# A minibinder for a carboxypeptidase regulatory-like domain

The target was a carboxypeptidase regulatory-like domain-containing protein from a Planctomycetaceae bacterium.

Target sequence: MANSKTRYCSHTGLALAALAMLFAQGCHKSEVQLGAVQGEVTLDGQPLADATVRFIPTAGGRTAFGRTDTKGHYKMLYSASASGALVGSMRVEITTGDPDAPTPTEKVPAKYNVSSELTAEVGSKSNVLDFPLTSK

Starting binder sequence: MFKIRFDKENFPDIDFSFADIQLVDEDANVSKWVRLYPGEEAYVPVSKEIDPEDDLANVRFFDENGKQLGEIGPYPVSKVGDVNQ

Predicted complex (target, then binder):
């Protein structure tokens, strides 16, 4: 890790160089461990299109966002500039519905969103995570 | 409410007349879709504060006849428009 001679923040992680630069304390940007995530969502065996997929890290941190296409396929985005989700354990929520619709249009039972029982583990490499949901 | 002024100049390759925007906050909650006209301001109801650099916006572009030209995004919120308060 390149050392900073100037402390612009509350700390600069001056440490042995090249140690993967992963644990030095200092005034440097926060680094997150992300894994790429994609997969398929079905409801009763049929592709579930236009569903919002949320990966909520159980250890805390930013929730990743995904939306399924017409074939039920999704890819997760961590932020505007980064794909994937935080490495670790996730509580997963899947919702559908058009918030502009005059009546509620949620197709997915509460056990997959507001009271979600879905979980996933995100590894540091590519993750293919499928969610075969049932309406019962 | 999140106030945003649409900046058509950030999308020079798309020949659209108006757009709809949906914001995505840090918890990946999605807002309702709100219509944006170039050069005009709109207010988007949101449940959490939006970070213009880290949070996302989905955009639907429409021609003058209301035909959807596509859904492009997600974009950084700050790319869609001016978010000065």
């Amino acid at each position: 890790m390149a050392n900073s001679k100037t402390r612009y923040c509350s700390h600069t992680g001056l440490a042995l160089a090249a140690l993967a630069m992963l644990f030095a304390q200092g005034c440097h940007k926060s680094e997150v461990q992300l894994g790429a995530v994609q997969g398929e969502v079905t409801l009763d065996g049929q592709p579930l299109a236009d569903a919002t997929v949320r990966f909520i890290p159980t250890a805390g941190g930013r929730t990743a966002f995904g939306r399924t296409d017409t074939k039920g396929h999704y890819k997760m985005l961590y932020s505007a500039s980064a794909s994937g989700a935080l490495v670790g354990s996730m509580r997963v929520e899947i919702t559908t519905g058009d918030p502009d619709a005059p009546t509620p249009t949620e197709k997915v039972p509460a056990k997959y969103n507001v009271s979600s029982e879905l979980t996933a583990e995100v590894g540091s490499k590519s993750n293919v995570l499928d969610f075969p949901l049932t309406s019962k | 409410m999140f106030k945003i002024r649409f900046d058509k100049e950030n999308f020079p390759d798309i020949d659209f007349s108006f757009a709809d925007i949906q914001l995505v906050d840090e918890d990946a909650n999605v807002s309702k879709w709100v219509r944006l006209y170039p050069g005009e301001e709109a207010y988007v109801p949101v449940s959490k504060e939006i970070d213009p650099e880290d949070d996302l916006a989905n955009v639907r572009f429409f021609d003058e006849n209301g035909k959807q030209l596509g859904e492009i995004g997600p974009y950084p919120v700050s790319k869609v428009g001016d978010v000065n308060q």

All structures and effects described here were computed by a predictive model rather than measured, and real binding may differ.

## The surface around target Phe65 and Arg62

The first variant changed binder Leu56 to Ile, at a strand position resting against target Leu77 and Ala80. Predicted binding was enhanced, and this variant became the parent sequence. Ile56 additionally reached target Phe65 and Ser79, while binder Gln22 gained a hydrogen bond to target Arg67. The branched side chain may have fitted this largely nonpolar patch more snugly.

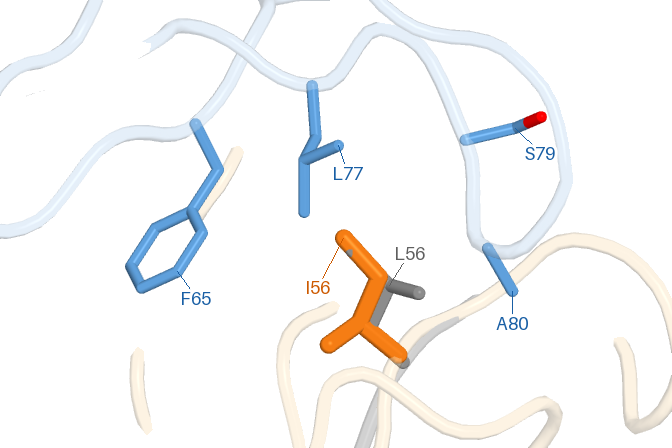
Binder Leu56 to Ile beside Phe65, Leu77, Ser79 and Ala80, with the old side chain gray, the new one orange and target residues blue. These views use one predicted model apiece and draw its polar contacts as dashes; the discussion ignores those that don't recur across predictions.

Next, binder Asp25 to Arg was paired with Asn58 to Gln. Both were strand residues, Asp25 grazing target Arg62 and Asn58 grazing target Phe65 and Arg67. The pair was predicted to be strongly affinity-reducing and was discarded. No reliable binding arrangement emerged. A positive charge near Arg62 could have been repelled, although the two effects were not separated.

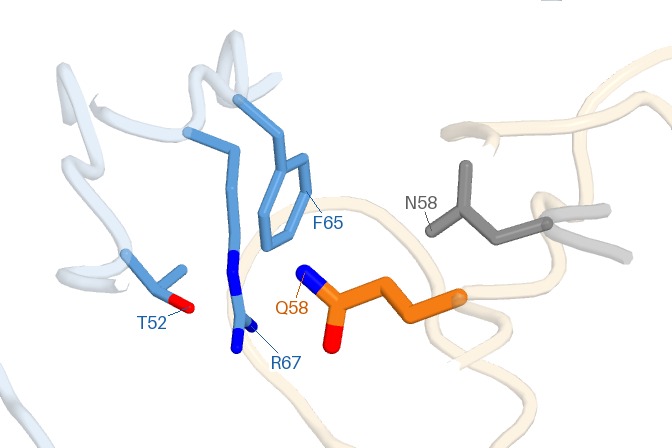
Binder Asn58 to Gln, with target Thr52, Phe65 and Arg67.

Another variant combined binder Asp55 to Ser with Ala57 to Phe. Asp55, in a loop, formed a salt bridge with target Arg62, whereas Ala57 had no lasting target contact. Predicted affinity stood far below that of the parent sequence, which was retained. The model could not place the binder with confidence. Removing the bridging charge was a plausible cause, but the bulky Phe may also have disturbed its strand.

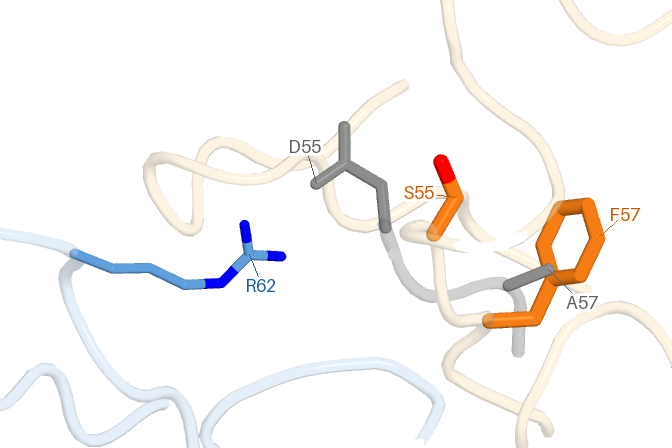
Binder Asp55 to Ser and Ala57 to Phe, with target Arg62.

## Contacts with target Arg67 and Ala80

Binder Glu71, a strand residue salt-bridged to target Arg67, was changed to Asp, and Pro76, a loop residue lying against target Ala80, to Tyr. Under these replacements, modelled affinity moved downward, and neither was kept. Asp71 maintained the bridge, and Tyr76 touched both Ala80 and Ser81 of the target. The contacts did not explain the decline, though losing proline's rigidity might have contributed.

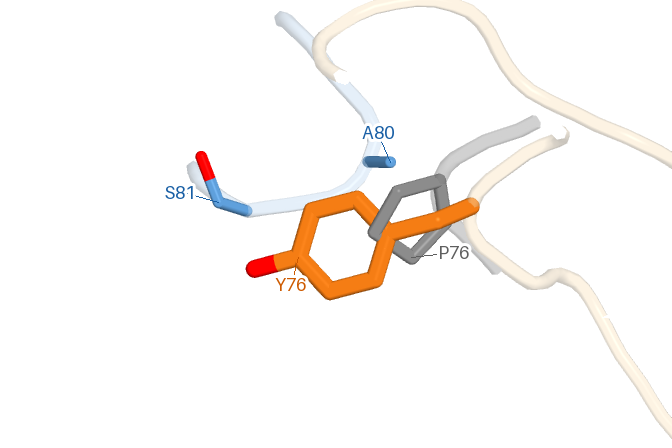
Binder Pro76 to Tyr, with target Ala80 and Ser81.

Binder Asp27 to Lys was then combined with Asn58 to Tyr. Asp27 lay in a loop brushing target Arg54 and Thr63, and Asn58 only skimmed target Phe65 and Arg67. This mutant showed enhanced predicted binding and became the parent sequence. Tyr58 packed against Phe65 and Arg67, while Lys27 lightly touched target Arg54, Gly61 and Thr63. The salt bridge from binder Glu71 disappeared. An aromatic ring suits both a phenyl ring and arginine's flat charged group, making Tyr58 a plausible contributor, but it was never tested alone.

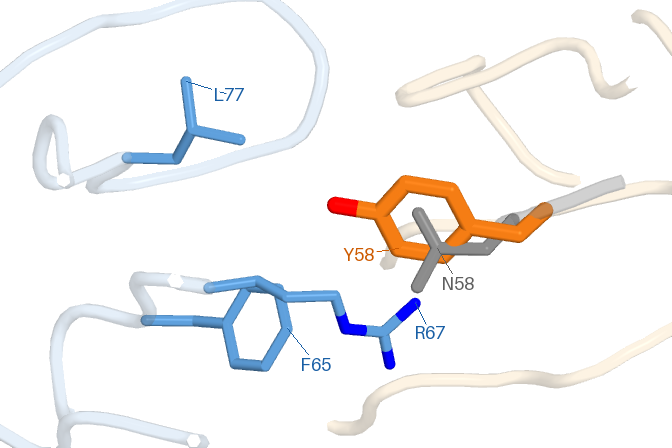
Binder Asn58 to Tyr, with target Phe65, Arg67 and Leu77.

The following variant changed binder Asp54 to Glu and returned Ile56 to Leu. Asp54, in a loop, touched target Ser79 and made backbone hydrogen bonds with target Arg62 and Ala80. Ile56 contacted target Phe65, Leu77, Ser79 and Ala80. The model classed the pair as affinity-enhancing, and it was carried into the parent sequence. Glu54 kept the earlier contacts and added hydrogen bonds to target Ser79 and Ser81, presumably through its longer reach. Leu56 gave up Ser79 but held the nonpolar partners. The gain could not be assigned to either replacement.

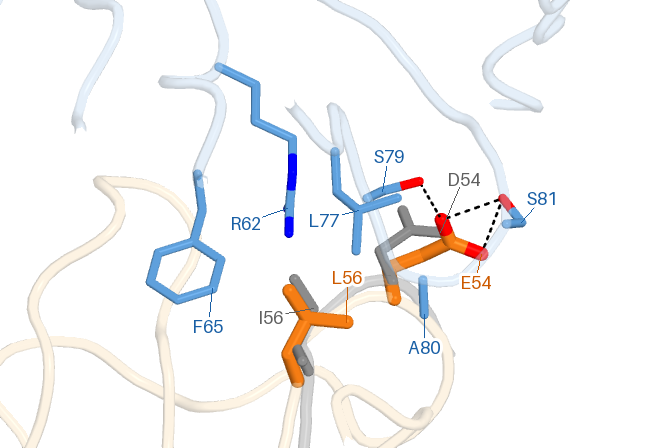
Binder Asp54 to Glu and Ile56 to Leu, with target Arg62, Phe65, Leu77, Ser79, Ala80 and Ser81.

Binder Leu56 to Val was tested with Arg60 to Val. Leu56 covered target Phe65, Leu77 and Ala80, and Arg60, on the same strand, formed a salt bridge with target Asp50. Computed affinity stood below that of the parent sequence, so both were dropped. Val56 reached only Ala80 and Val60 made no persistent contact, although binder Trp33 gained packing against target Asp100. Reduced nonpolar coverage and the missing charge pair could both have mattered.

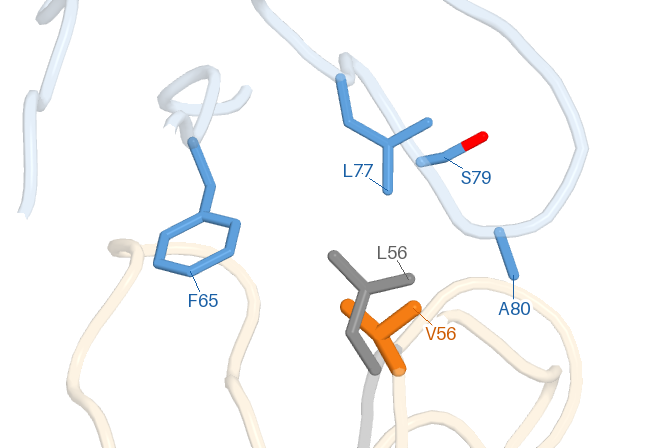
Binder Leu56 to Val, with target Phe65, Leu77, Ser79 and Ala80.

Binder Glu54 to Lys reversed the charge of the residue hydrogen-bonded to target Ser79 and Ser81. Predicted affinity scarcely moved, and Glu54 stayed. Lys54 lost the serine contacts but retained the backbone bonds with target Arg62 and Ala80. The serine bonds therefore appeared dispensable, weakening them as an explanation for the earlier gain.

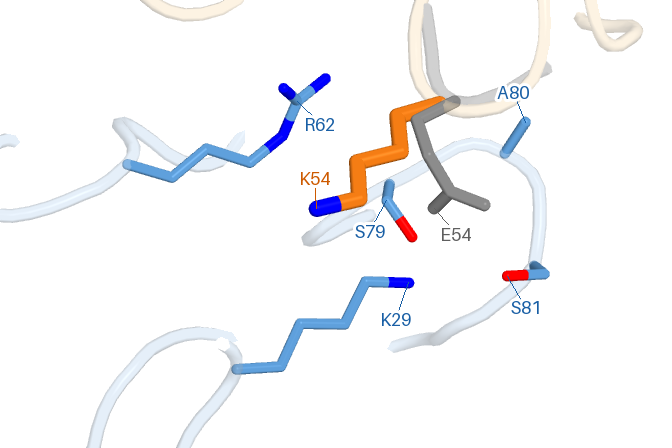
Binder Glu54 to Lys, with target Lys29, Arg62, Ser79, Ala80 and Ser81.

## Around target Arg54, Asp50 and Arg62

Binder Lys27, whose backbone by now hydrogen-bonded to target Arg54, was changed to Gln. Predicted binding was essentially preserved, and the parent sequence was unchanged. Gln27 made the same bond, suggesting that a positive side chain was unnecessary here.

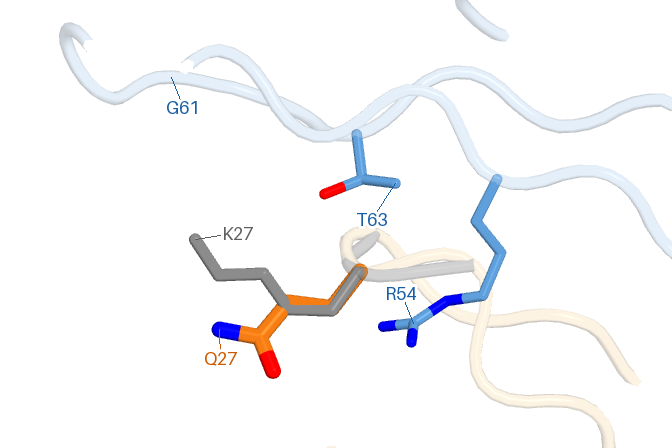
Binder Lys27 to Gln, with target Arg54, Gly61 and Thr63.

Binder Lys27 to Asp revisited that backbone contact, together with Ile72 to Pro at a strand position without a regular target partner. The combination was predicted to be affinity-reducing and was set aside. Asp27 still bonded to target Arg54 and Pro72 remained out of contact, but binder Glu26 lost its backbone bond with target Thr63. Proline, lacking an amide hydrogen, may have distorted the strand, though Asp27 could not be excluded as a cause.

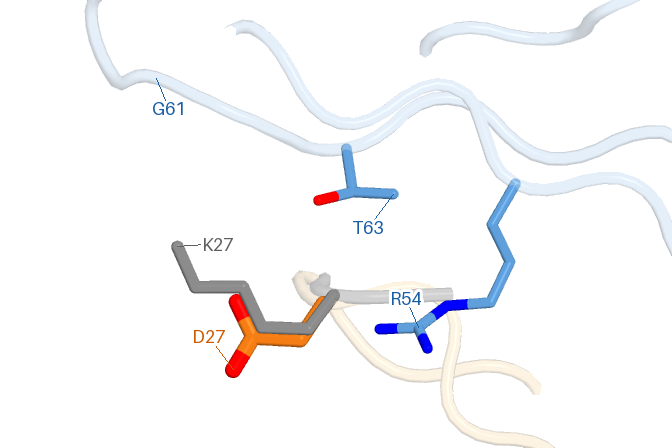
Binder Lys27 to Asp, with target Arg54, Gly61 and Thr63.

Binder Arg60 to His altered only the salt-bridge partner of target Asp50. Modelled affinity fell below that of the parent sequence, and Arg60 was retained. His60 found no stable contact. Like valine, histidine is shorter than arginine and mostly uncharged, so both results pointed to a useful charge pair.

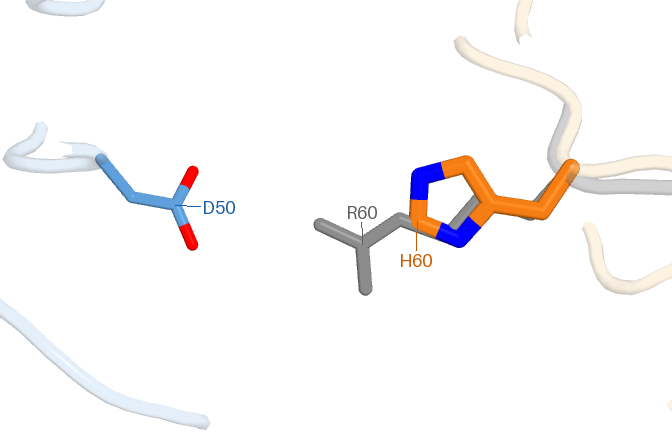
Binder Arg60 to His, with target Asp50.

Binder Asp55 to Leu put a nonpolar side chain in place of the one bridging to target Arg62. Predicted affinity moved sharply downward, and the variant was abandoned. The binder shifted, leaving Leu55 without a steady partner. Binder Glu54 took over the bridge to Arg62 but lost its backbone bond to that residue and its bond to target Ser79. Binder Glu26 lost its bond with target Thr63, and binder Arg60 approached the like-charged target Arg67. Together with the Ser55 variant, this suggested that Asp55 helped hold the binder in register.

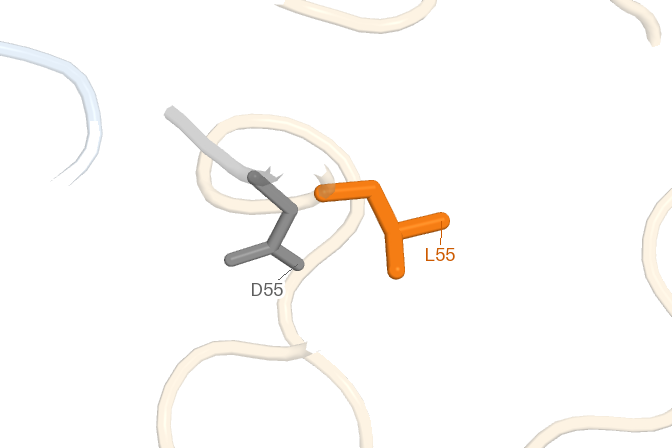
Binder Asp55 to Leu, with the old binder overlaid on the new pose and no target residue near enough to draw.

## The binder's loops and adjoining strands

Binder Glu49 to Pro, in a loop, accompanied Val59 to Ile, in a strand. Neither original residue consistently touched the target. Predicted binding was diminished, and the parent sequence stood. The new residues also stayed out of contact, leaving the loss unexplained by the interface.

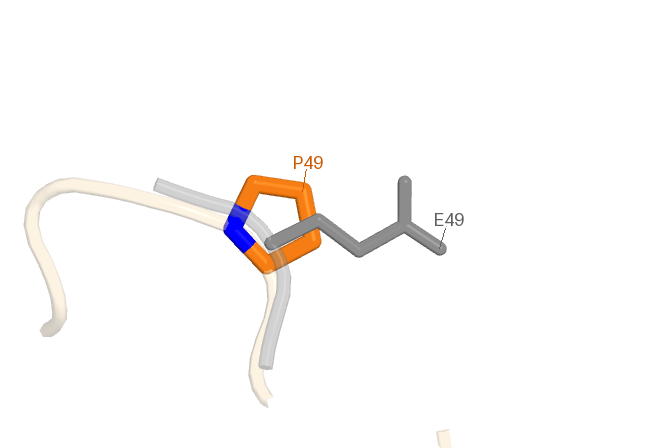
Binder Glu49 to Pro, with no target residue near enough to draw.

Binder Glu26 to Ser shortened a loop residue that leaned on target Arg62 and shared a backbone hydrogen bond with target Thr63. The replacement was computed to be roughly affinity-neutral and was not adopted. Ser26 lost the packing but kept the bond, which was probably the more important interaction.

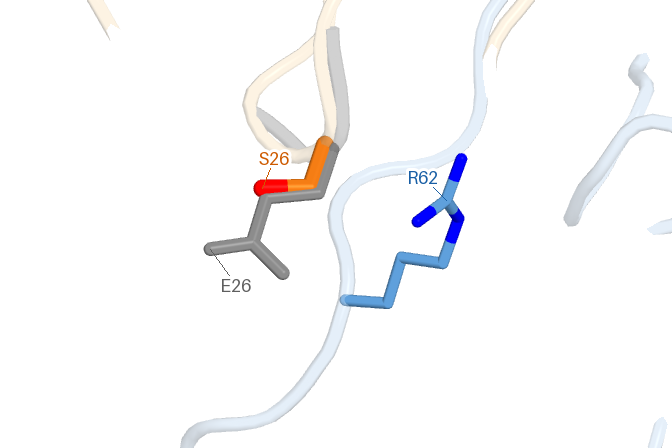
Binder Glu26 to Ser, with target Arg62.

Binder Asp25 to Glu was paired with Lys27 to Arg. Asp25 lay at the fringe of target Arg62, and the Lys27 backbone bonded to target Arg54. Predicted affinity stood far below that of the parent sequence, and neither replacement was kept. The binder settled differently, with Glu25 out of contact and Arg27 salt-bridged to target Glu93. Hydrogen bonds from binder Gln22, Glu26 and Ala28 were lost, and binder Lys48 came near the like-charged target Arg62. The new bridge apparently could not compensate, though which replacement drove the shift remained unclear.

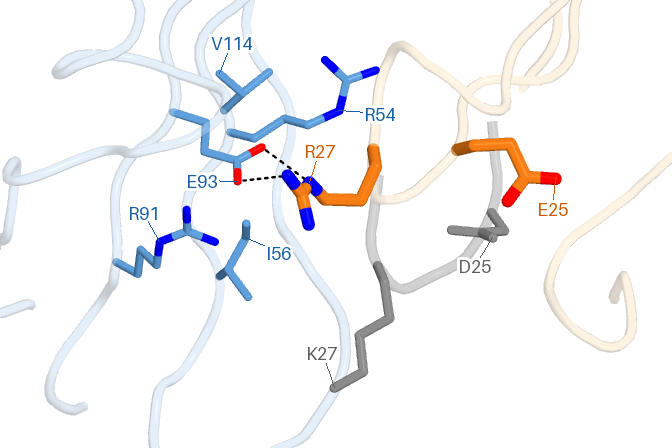
Binder Lys27 to Arg and Asp25 to Glu, with the old binder overlaid on the new pose and target Arg54, Ile56, Arg91, Glu93 and Val114 drawn.

Binder Ala28 to Glu enlarged a loop residue nestled against target Arg54, Thr63 and Phe65, with a backbone bond to Arg54. Expected affinity dropped steeply, and Ala28 remained. No dependable complex was obtained. The site probably lacked room for a long charged side chain, despite the nearby arginine.

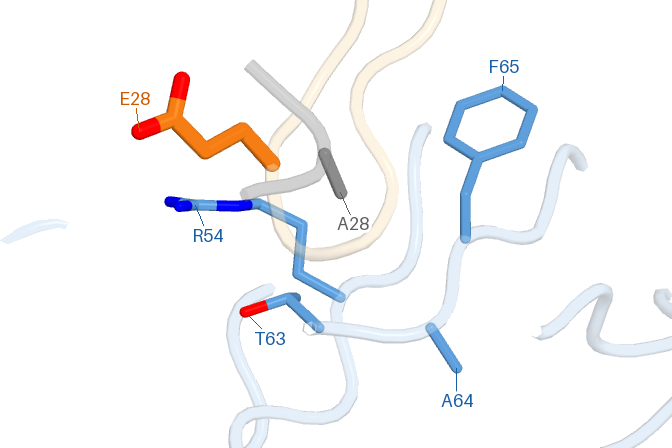
Binder Ala28 to Glu, overlaid on the earlier design's pose, with target Arg54, Thr63, Ala64 and Phe65.

Binder Lys32 to Met removed the charge from a loop residue lying against target Asp100. Predicted binding was about preserved, and Lys32 was kept. Met32 packed similarly, suggesting that this contact depended little on charge.

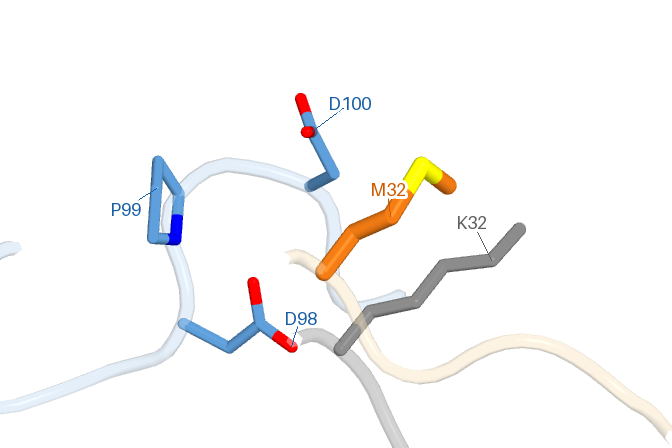
Binder Lys32 to Met, with target Asp98, Pro99 and Asp100.

## The whole interface

The best design came from the variant combining Asp54 to Glu with Ile56 to Leu. It differed from the starting binder by Asp27 to Lys, Asp54 to Glu and Asn58 to Tyr. Its interface was confidently modelled, and its predicted binding was far better than at the start.

Final binder sequence: MFKIRFDKENFPDIDFSFADIQLVDEKANVSKWVRLYPGEEAYVPVSKEIDPEEDLAYVRFFDENGKQLGEIGPYPVSKVGDVNQ

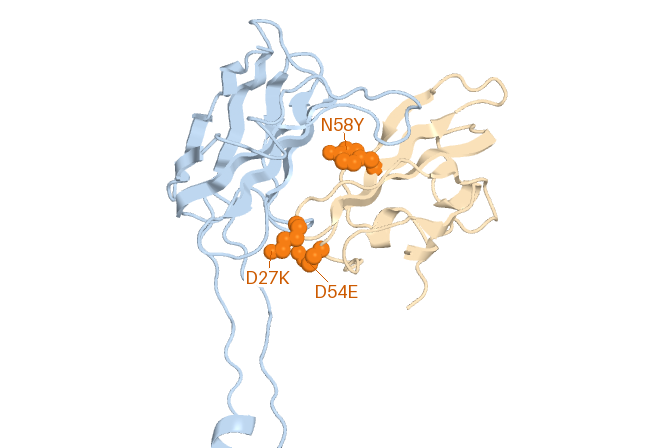
The final complex, with the target pale blue, the binder pale orange and side chains differing from the start as orange spheres.

The predictions favored nonpolar coverage of target Phe65, Leu77 and Ala80, with Leu or Ile at binder position 56, supported by binder Val24, Pro74 and Pro76. They also favored a small residue at binder position 28 and, less certainly, an aromatic ring at 58 against target Phe65 and Arg67. Around this patch, the preferred charge pairs were binder Asp55 with target Arg62 and binder Arg60 with target Asp50. Binder positions 26, 27 and 54 bonded largely through their backbones and, like 32, tolerated some side-chain changes.

The clearest things to avoid were removing the charge at binder position 55 or 60 and placing a large charged residue at 28. Replacing binder Asp25, shrinking Leu56 to Val and introducing prolines also accompanied weaker predicted binding, although each was tested only alongside another replacement.